Side-chain changes in an antibody Fv against ribosomal protein uL16

Our target was large ribosomal subunit protein uL16 from Ehrlichia ruminantium: MFIPKKTKYKKDFKGRISGNAKGGYTLAFGTYGLKSLEPGRLTSKQVESARRSISRTLKRVGKVWIRVFCHTPVSKKPMDVRMGKGKGSIEMWVCKVKPGKILFEISGVSLNLAKEALQKSQAKLPVKCKFISDEL

The starting binder was this antibody Fv: VH: EVQLVESGAEVKKPGSSVKVSCKASGGTFNNLNISWVRQAPGQGLEWMGRIRLRNFEPRYAQKFQGRVTITADESTSTAYMELSSLRSEDTAVYYCARFASSRYPRRKSYWGQGTTVTVSS VL: QSALTQPASVSGSLGQSVTISCTGTSSDVFLGDFLSWYQQHPGKAPNLMIYDTTRPSGVSNRFSGSKSGNTASLTISGLQAEDEADYYCSSLTDDNEVVFGGGTKLTVL

This is the structural model for those sequences.
Amino acid sequence: MFIPKKTKYKKDFKGRISGNAKGGYTLAFGTYGLKSLEPGRLTSKQVESARRSISRTLKRVGKVWIRVFCHTPVSKKPMDVRMGKGKGSIEMWVCKVKPGKILFEISGVSLNLAKEALQKSQAKLPVKCKFISDEL
Amino acid sequence: EVQLVESGAEVKKPGSSVKVSCKASGGTFNNLNISWVRQAPGQGLEWMGRIRLRNFEPRYAQKFQGRVTITADESTSTAYMELSSLRSEDTAVYYCARFASSRYPRRKSYWGQGTTVTVSS
Amino acid sequence: QSALTQPASVSGSLGQSVTISCTGTSSDVFLGDFLSWYQQHPGKAPNLMIYDTTRPSGVSNRFSGSKSGNTASLTISGLQAEDEADYYCSSLTDDNEVVFGGGTKLTVL
Repeated sequence: MFIPKKTKYKKDFKGRISGNAKGGYTLAFGTYGLKSLEPGRLTSKQVESARRSISRTLKRVGKVWIRVFCHTPVSKKPMDVRMGKGKGSIEMWVCKVKPGKILFEISGVSLNLAKEALQKSQAKLPVKCKFISDEL
Repeated sequence: EVQLVESGAEVKKPGSSVKVSCKASGGTFNNLNISWVRQAPGQGLEWMGRIRLRNFEPRYAQKFQGRVTITADESTSTAYMELSSLRSEDTAVYYCARFASSRYPRRKSYWGQGTTVTVSS
Repeated sequence: QSALTQPASVSGSLGQSVTISCTGTSSDVFLGDFLSWYQQHPGKAPNLMIYDTTRPSGVSNRFSGSKSGNTASLTISGLQAEDEADYYCSSLTDDNEVVFGGGTKLTVL
């Protein structure tokens, strides 16, 4: 069993996001998804941790799409002595999500496996989420 | 509000085919997943399949695989279900429906009025 | 034979409560929010009464739903004559097929 997840996953990630004008609030690519229920900020590390959780649960079966990009830099420089000028170095990358934003999509697996994978992955995220499907 | 209107009743002979239409209005057509559900006289509801209108991808219940074809025409906002090789057991009311789902902002389902198909020799 | 089992009939008197059960063959059948409850009067299309365990807008608050394990329940309180109908549960199988229970005829005495 071969998983092209690291290389192909990154390509799919970029391609999927650019291809959906209504992207983020309805399923665009997969049969199942994980939707945010509340507003929040996700770091790129949190998104990657959730993605790894999904891949582990799926055991290299099916396809996974990431529907968020964390391209907003955040500095960790203290606000103390250097207030008023300059930002600190970039410490992390974040994305803001609103309620209803789809974070991940999956296809090519059973409903129960997809639900397990997506529900487990939300433990890695700072927002409450809901499992969704486009079969209905 | 989504509204689904089906074609009229049909009487068919065994071995022939029937094609029922389902015209959608009041919503964004390509956001819908349209299912077909039938009900034989005095019997329960039986799902036949659905079409995902975003990409016109059908899925069929295993029982009907090979006999059912579900299609749609975006220009007329109409979905179709065709059932071939009809038998007397296919006598039923055929509904199109858009089920409630977390995909939609409201928790509602919409059903056509039903199309009676009678298969008799 | 349906993967969702309902009693064939239930009855209750005006003003009482009844509960209609829907039992799946697997504990996973109700894990998602794919459970639905429908009311169907003779000659009419089914009407959604409960989506998962939530009442859609426009449905009387006499209708409520719950689920636990492989069993879902529809409860109708304060029975009225117009509640006499057939009731169906439905869900999504592991093979991505929609399945309906066999239906329950509610008789209001």

The site centred on the target's C-terminal stretch, from Lys130 through Asp134 and Glu135 to Leu136. Around it lay the Tyr25–Gly30 loop, a strand carrying Tyr32 and Lys35, and a helix bearing Leu111, Asn112 and Lys115.

Every structure and binding outcome here was computed, and none was measured. Binder residues are marked VH or VL, unmarked ones belong to the target, and numbering is sequential along each chain. Each variant was built on and compared with the best design so far, the baseline.

We began with VH Arg103→Asp in CDR-H3, where the arginine had rested against Asp134. The predicted verdict was strongly stabilizing for binding, and this became the baseline. The aspartate only grazed Tyr25, Thr26 and Lys35, so direct contacts hardly explained the gain. Perhaps a short, negative side chain suited the neighbourhood of Lys35 better than a long, positive one.

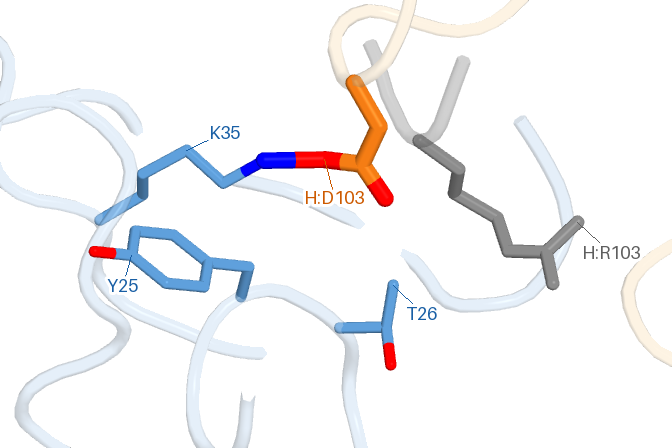
VH Arg103→Asp, with the old side chain in gray overlaid on the new pose, the new one in orange, and target Tyr25, Thr26 and Lys35 in blue. Only one of the repeated predictions is pictured each time, with dashes for its possible hydrogen bonds; a bond that most other predictions lack is treated as absent in the text.

Next, VH Phe56→Gly removed a CDR-H2 ring that had no lasting contact with the target. Basically, it moved predicted binding neither way, and the baseline stayed. Glycine made no contact either, suggesting that the ring was dispensable.

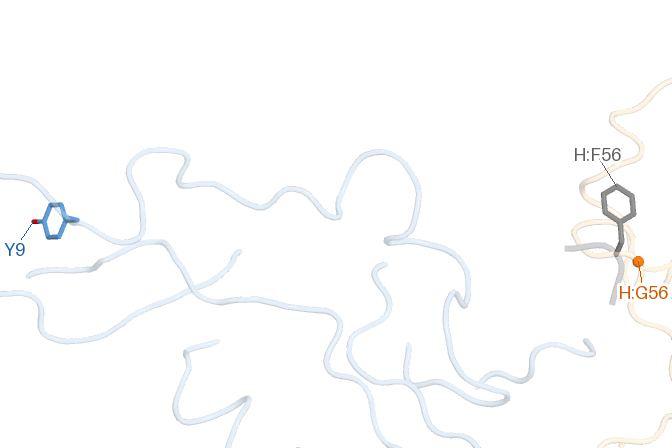
VH Phe56→Gly, with target Tyr9.

The third variant combined VH Asn31→Arg and VH Asn33→Val in CDR-H1 with VL Phe30→Tyr in CDR-L1. VH Asn31 had been unengaged, VH Asn33 had hydrogen-bonded to the Asp134 backbone, and VL Phe30 had touched Leu111 and Lys115. The modelled interaction was essentially unaffected, and the set was dropped. The tyrosine added Phe131 and a hydrogen bond to Lys115, while neither new VH residue engaged, so gains and losses may have cancelled.

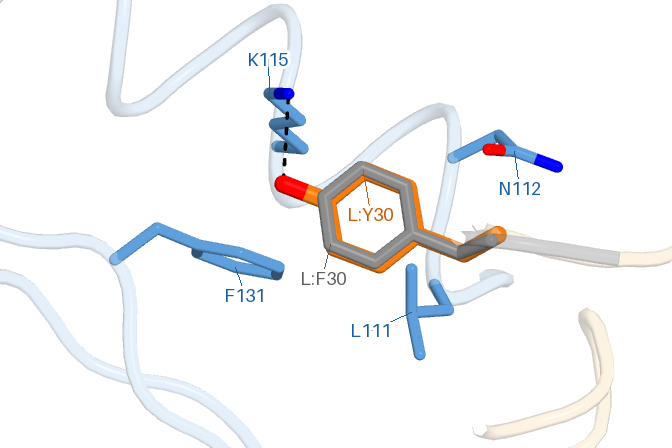
VL Phe30→Tyr, with target Leu111, Asn112, Lys115 and Phe131.

Then VH Asn31→Arg and VH Asn33→Val came without the tyrosine, again giving up the bond to Asp134. Predicted affinity stood above that of the baseline, and both were carried forward. This time the arginine hydrogen-bonded to Thr26, the valine lay against Asp134, and VH Arg54 reached the backbone of Phe29 and Gly30. A firmer hold on that loop probably helped, though neither mutation could be credited alone.

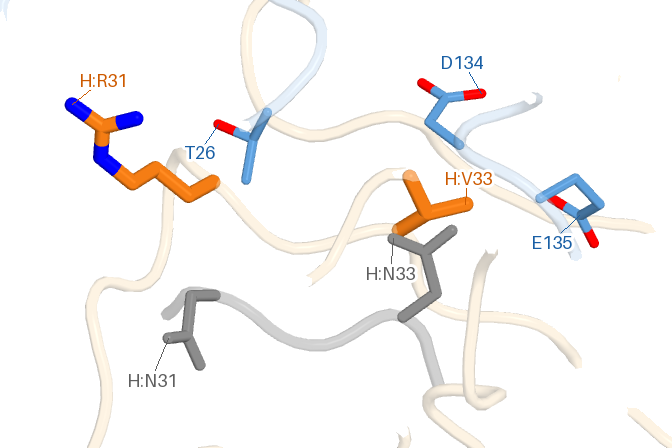
VH Asn31→Arg and VH Asn33→Val, with target Thr26, Asp134 and Glu135.

VL Phe30→Tyr returned alongside VL Glu97→Thr in CDR-L3. The phenylalanine now lay against Leu111 and Asn112, and the glutamate had no regular target partner. The computed verdict was destabilizing, so neither was kept. The tyrosine hydrogen-bonded to Lys115, while VH Val33 and VH Arg50 lost their packing against Asp134 and Glu135. This pair alone could not show which mutation was responsible.

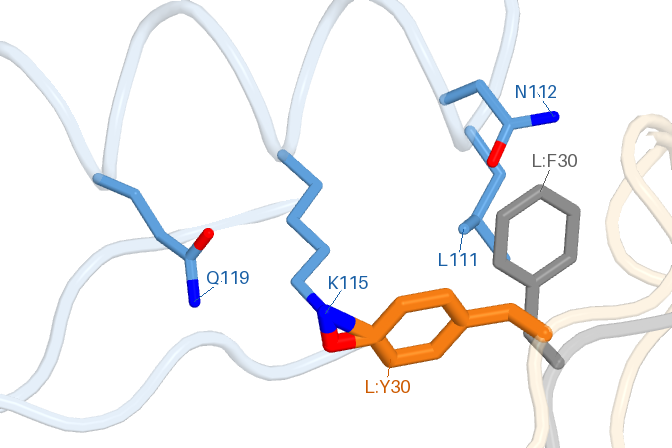
VL Phe30→Tyr, with target Leu111, Asn112, Lys115 and Gln119.

Another variant paired VL Phe30→Tyr, at that same helix contact, with VH Arg106→Asp, at a CDR-H3 position clear of the target. Basically, the pair left predicted binding where it was, and the baseline held. The tyrosine touched Leu111 and Asn112 just as phenylalanine had, and the aspartate found no partner, which fitted the flat result.

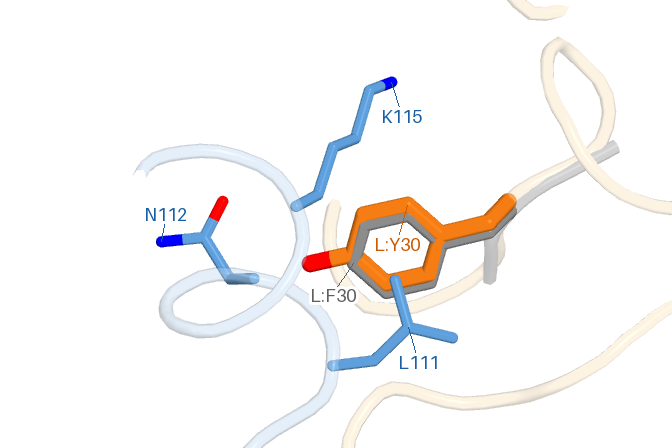
VL Phe30→Tyr, with target Leu111, Asn112 and Lys115.

VH Ala100→Met enlarged a CDR-H3 residue that had only brushed Glu135 and Leu136. The predicted interaction was much the same, and alanine stayed. Methionine merely skimmed Leu136, apparently finding no pocket for its extra length.

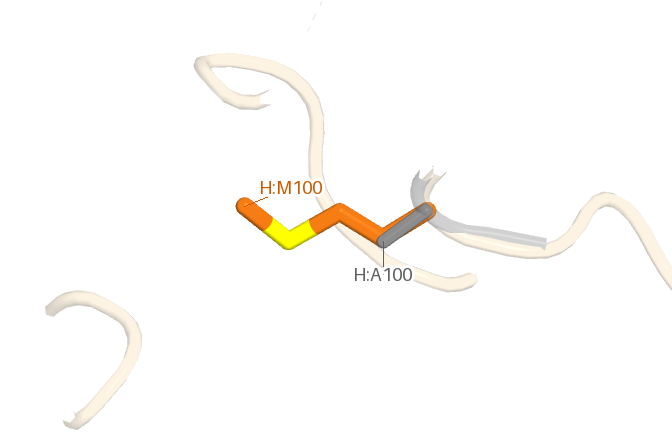
VH Ala100→Met, with no target residue near enough to draw.

VH Ala100→Val then changed that peripheral position together with VL Asp33→Tyr in CDR-L1. The aspartate had formed a salt bridge with Lys115 and touched Phe131. Predicted affinity fell far below the baseline's, and the pair was discarded. No reliable pose emerged, so there were no new contacts to read. Losing the salt bridge was a plausible cause, but a branched valine might also have disturbed CDR-H3.

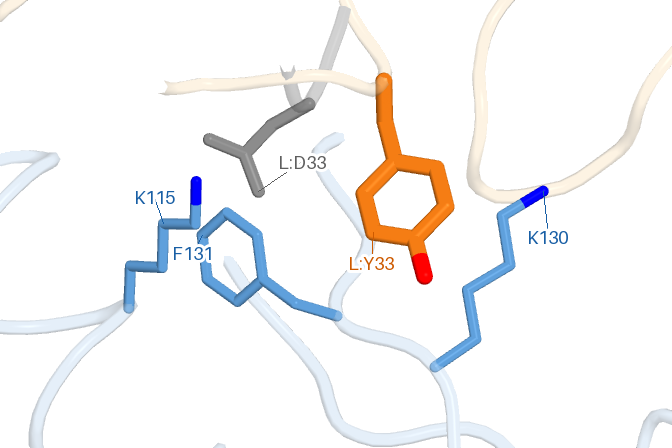
VL Asp33→Tyr, with target Lys115, Lys130 and Phe131.

VL Glu97→Thr was next tested alone, replacing a glutamate with no persistent target contact. The predicted verdict was destabilizing, and glutamate stayed. Threonine made no contact either, but VH packing against Asp134 and Glu135 was again lost. The effect seemed indirect, perhaps through loop shape or charge, and could account for the earlier decline with VL Phe30→Tyr.

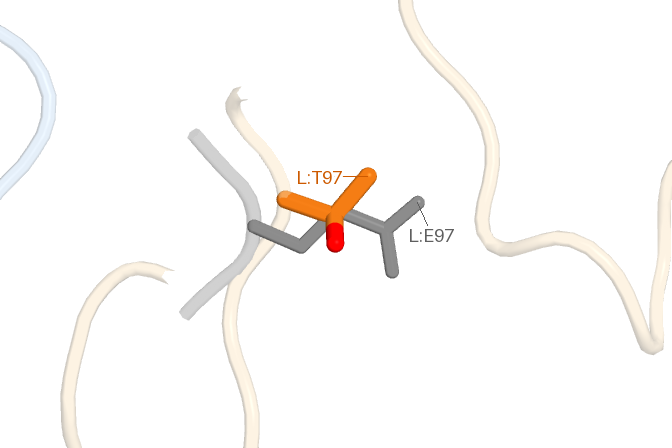
VL Glu97→Thr, with no target residue near enough to draw.

Then came VH Arg54→Lys, VH Ser102→Val and VL Phe30→Trp. The CDR-H2 arginine had bonded to the backbone of Ala28, Phe29 and Gly30 and paired with Asp134. The CDR-H3 serine had touched Ile132 and hydrogen-bonded with Lys35, Ser133 and Leu136, largely through backbone, while the phenylalanine had met Leu111 and Asn112. Basically, the trio probably pushed predicted binding downward, and it was not kept. Tryptophan preserved the helix contacts, but lysine disengaged and valine only leaned on Lys130 and Ile132. Lost hydrogen bonds were the likeliest cost.

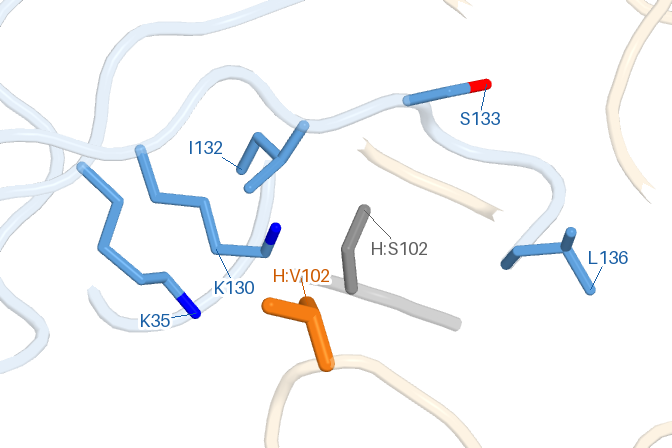
VH Ser102→Val, with target Lys35, Lys130, Ile132, Ser133 and Leu136.

VL Leu92→Lys changed a CDR-L3 residue nestled against Leu111 and Leu136. The modelled interaction suffered badly, and leucine stayed. Lysine still touched Leu136 and bonded to its backbone, but lost Leu111. A hydrogen bond was probably poor compensation for putting a charge between two hydrophobic side chains.

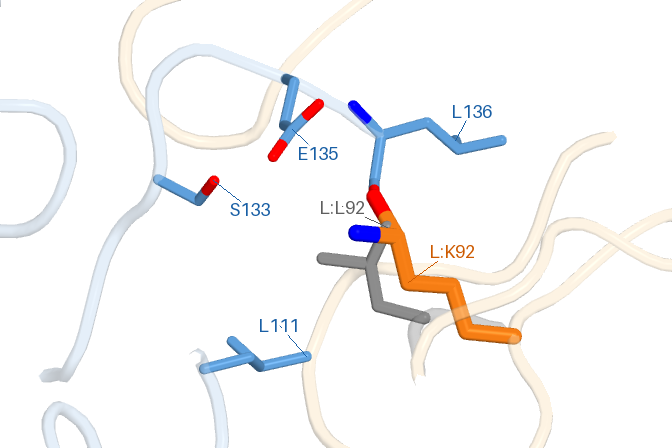
VL Leu92→Lys, with target Leu111, Ser133, Glu135 and Leu136.

VH Asp103→Tyr and VL Asp94→Asn replaced two aspartates. In this baseline, the first touched Thr26, Leu27, Ser133 and Asp134 and hydrogen-bonded with Leu27, Lys35 and Ser133. The second, in CDR-L3, bonded to the backbone of Leu111 and Asn112. Predicted affinity stood below the baseline's, so both aspartates remained. Asparagine kept those bonds and added another to Asn112, whereas tyrosine retained only Thr26 and Leu27. That hinted at a poor fit for the ring, although either lost charge could have mattered.

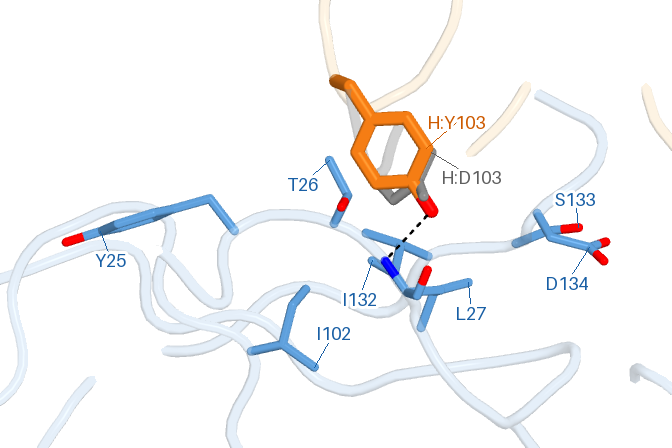
VH Asp103→Tyr, with target residues including Thr26, Leu27, Ser133 and Asp134.

The next variant carried VH Val33→Ala, VH Phe56→Gly and VL Asn96→Leu. The valine had touched Asp134, the phenylalanine nothing consistently, and the CDR-L3 asparagine Tyr32. The computed verdict was strongly destabilizing, and the baseline held. The complex could not be placed with confidence. Since VH Phe56→Gly had been neutral earlier, suspicion fell on the other two.

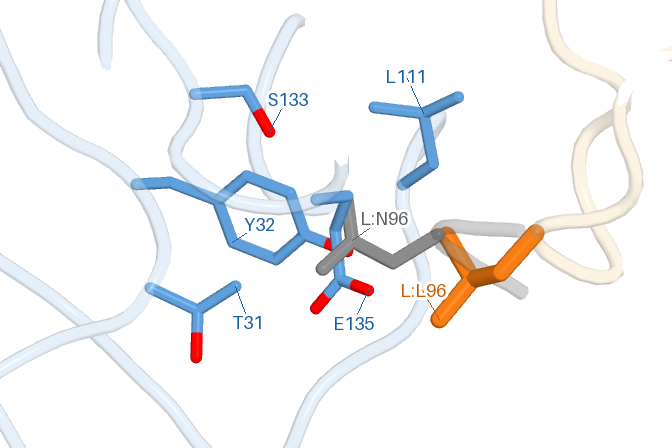
VL Asn96→Leu, with target Thr31, Tyr32, Leu111, Ser133 and Glu135.

VL Phe30→Ser, VL Phe34→Tyr and VL Asp94→Asn followed. VL Phe30 and VL Asp94 had both engaged Leu111 and Asn112, while VL Phe34 in CDR-L1 had sat among Leu111, Phe131, Ile132, Ser133 and Leu136. Basically, these mutations pushed predicted binding sharply downward, and none was kept. Asparagine again gained a bond to Asn112, but serine lost the helix and tyrosine lost Ile132 and Leu136. Weaker hydrophobic packing seemed the likely cause.

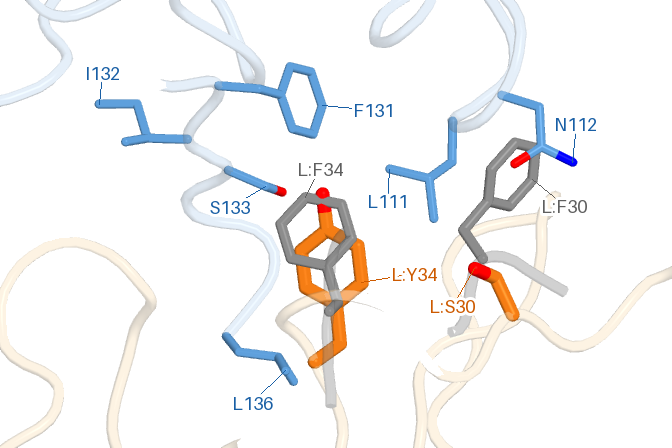
VL Phe34→Tyr and VL Phe30→Ser, with target residues including Leu111, Phe131, Ile132 and Leu136.

In CDR-L2, VL Asp52→Gln altered the salt-bridge partner of Lys130. The predicted interaction was about unchanged, and aspartate stayed. Glutamine hydrogen-bonded to the same lysine, so a neutral polar partner apparently sufficed.

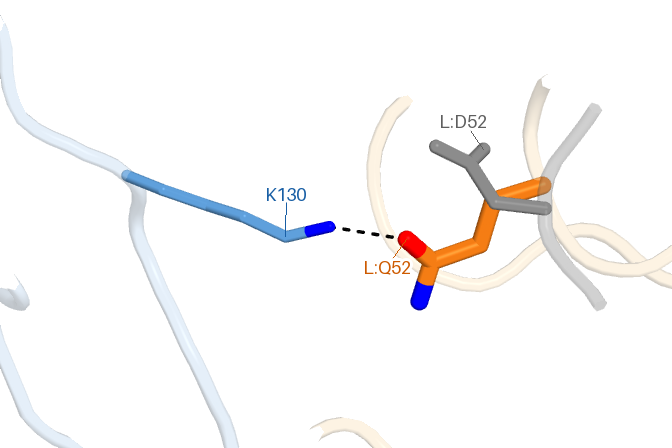
VL Asp52→Gln, with target Lys130.

VH Pro58→Thr in CDR-H2 was then combined with VH Arg106→Asp and VL Phe30→Tyr. Of the old residues, only the phenylalanine had held the target, at Leu111 and Asn112. Predicted affinity stood above the baseline's, and all three were carried forward. The tyrosine added Lys115 and a hydrogen bond to Asn112. Neither new VH residue made contact, but VH Arg52 settled against Thr31 and Asp134. Because the other two mutations had been neutral together, threonine appeared to tip the balance in this combination, perhaps by relaxing CDR-H2.

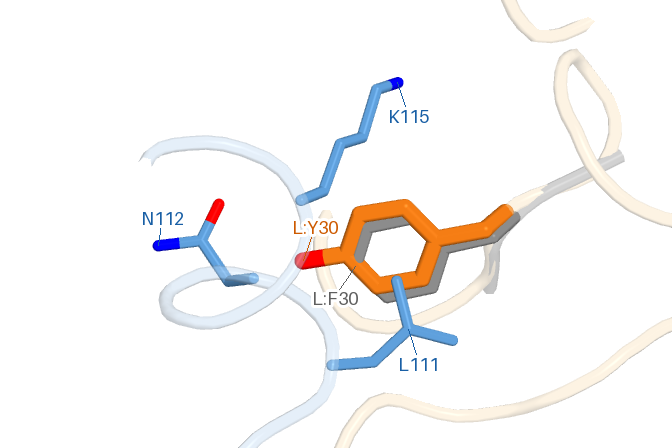
VL Phe30→Tyr, with target Leu111, Asn112 and Lys115.

On that baseline, VH Val33→Ala alone shortened the side chain lying against Asp134. The predicted verdict was destabilizing, so valine stayed. Alanine fell out of contact, VH Arg31 lost its bond to Thr26, and VH Arg52 lost its packing. Valine's bulk may have supported those neighbours too.

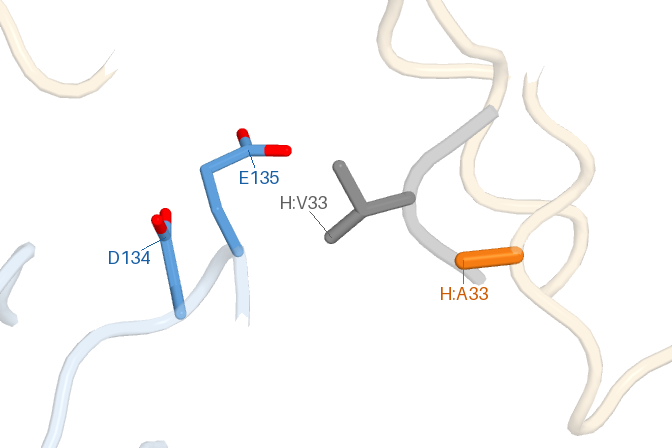
VH Val33→Ala, with target Asp134 and Glu135.

Another variant joined VH Ala100→Val, VL Tyr51→Thr and VL Asn96→Arg. The alanine had grazed Glu135 and Leu136, the framework tyrosine had pressed against Leu136, and the asparagine had hydrogen-bonded to Tyr32 and Glu135. Basically, the set drove predicted binding far downward and was dropped. The pose shifted, with valine just brushing Leu136, threonine out of contact, and arginine forming a salt bridge with Glu135 but losing Tyr32. The new charge pair apparently could not offset the losses, though no single mutation could be blamed.

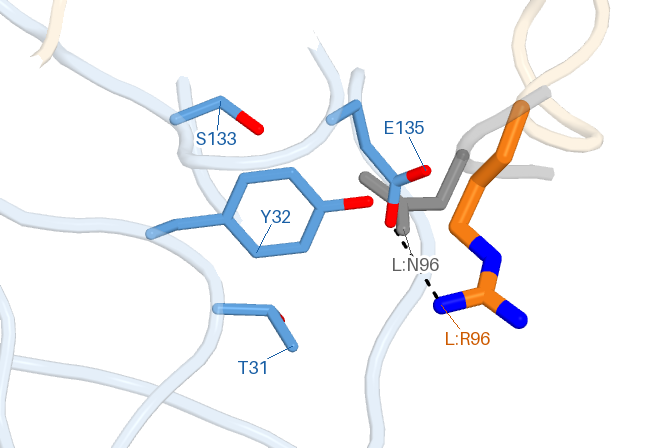
VL Asn96→Arg, with target Thr31, Tyr32, Ser133 and Glu135.

VH Tyr104→Asp came with VL Tyr30→Asp and VL Asn96→Leu. The CDR-H3 tyrosine had scarcely reached Asp134, VL Tyr30 had covered Leu111, Asn112 and Lys115, and the asparagine had bonded to Tyr32 and Glu135. The modelled interaction suffered, and the baseline held. VH Asp104 was unengaged, VL Asp30 made only a salt bridge with Lys115, and leucine touched Tyr32 and Leu111 without hydrogen bonds. Lost ring packing and lost polar bonds may both have contributed.

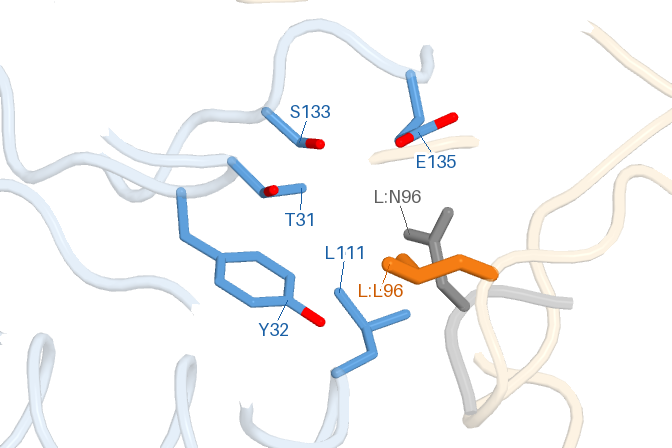
VL Asn96→Leu, with target Thr31, Tyr32, Leu111, Ser133 and Glu135.

The best design overall therefore carried VH Asn31→Arg, VH Asn33→Val, VH Pro58→Thr, VH Arg103→Asp, VH Arg106→Asp and VL Phe30→Tyr. It had a confidently modelled interface and was predicted to bind far better than the start.

Its sequence was: VH: EVQLVESGAEVKKPGSSVKVSCKASGGTFNRLVISWVRQAPGQGLEWMGRIRLRNFETRYAQKFQGRVTITADESTSTAYMELSSLRSEDTAVYYCARFASSDYPDRKSYWGQGTTVTVSS VL: QSALTQPASVSGSLGQSVTISCTGTSSDVYLGDFLSWYQQHPGKAPNLMIYDTTRPSGVSNRFSGSKSGNTASLTISGLQAEDEADYYCSSLTDDNEVVFGGGTKLTVL

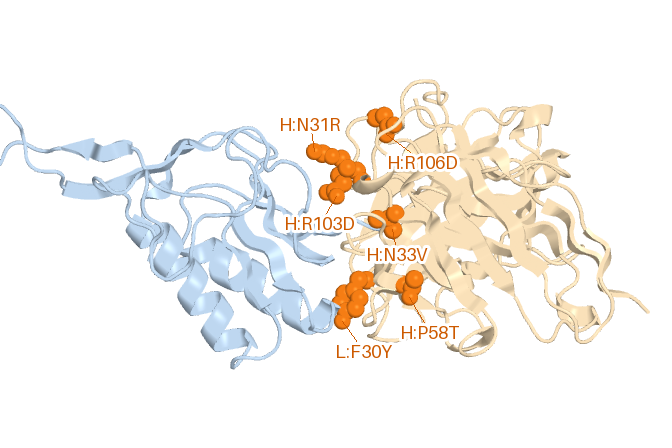
The whole final complex, with the target in pale blue, the binder in pale orange, and side chains that differ from the start as orange spheres.

So what did this target want from a binder? Around Leu111, Phe131 and Leu136, the predictions favored a hydrophobic surface built from VL Phe34, VL Leu92 and VL Tyr51, with an aromatic ring at VL position 30. They favored arginines at VH positions 50, 52 and 54 facing Asp134 and Glu135, with VH Arg54 also gripping the loop backbone and VH Arg31 reaching Thr26. VL Asp33 met Lys115, while Lys130 accepted either aspartate or glutamine at VL position 52.

The clearest single preferences were aspartate over arginine at VH position 103, valine over alanine at VH position 33, and leucine over lysine at VL position 92. Small polar residues at VH position 102 and VL positions 94 and 96 supplied hydrogen bonds, although they were tested only in combinations. The predictions argued against putting charge into the hydrophobic patch, stripping away its rings, or assuming that a residue without target contacts, such as VL Glu97, was free to change.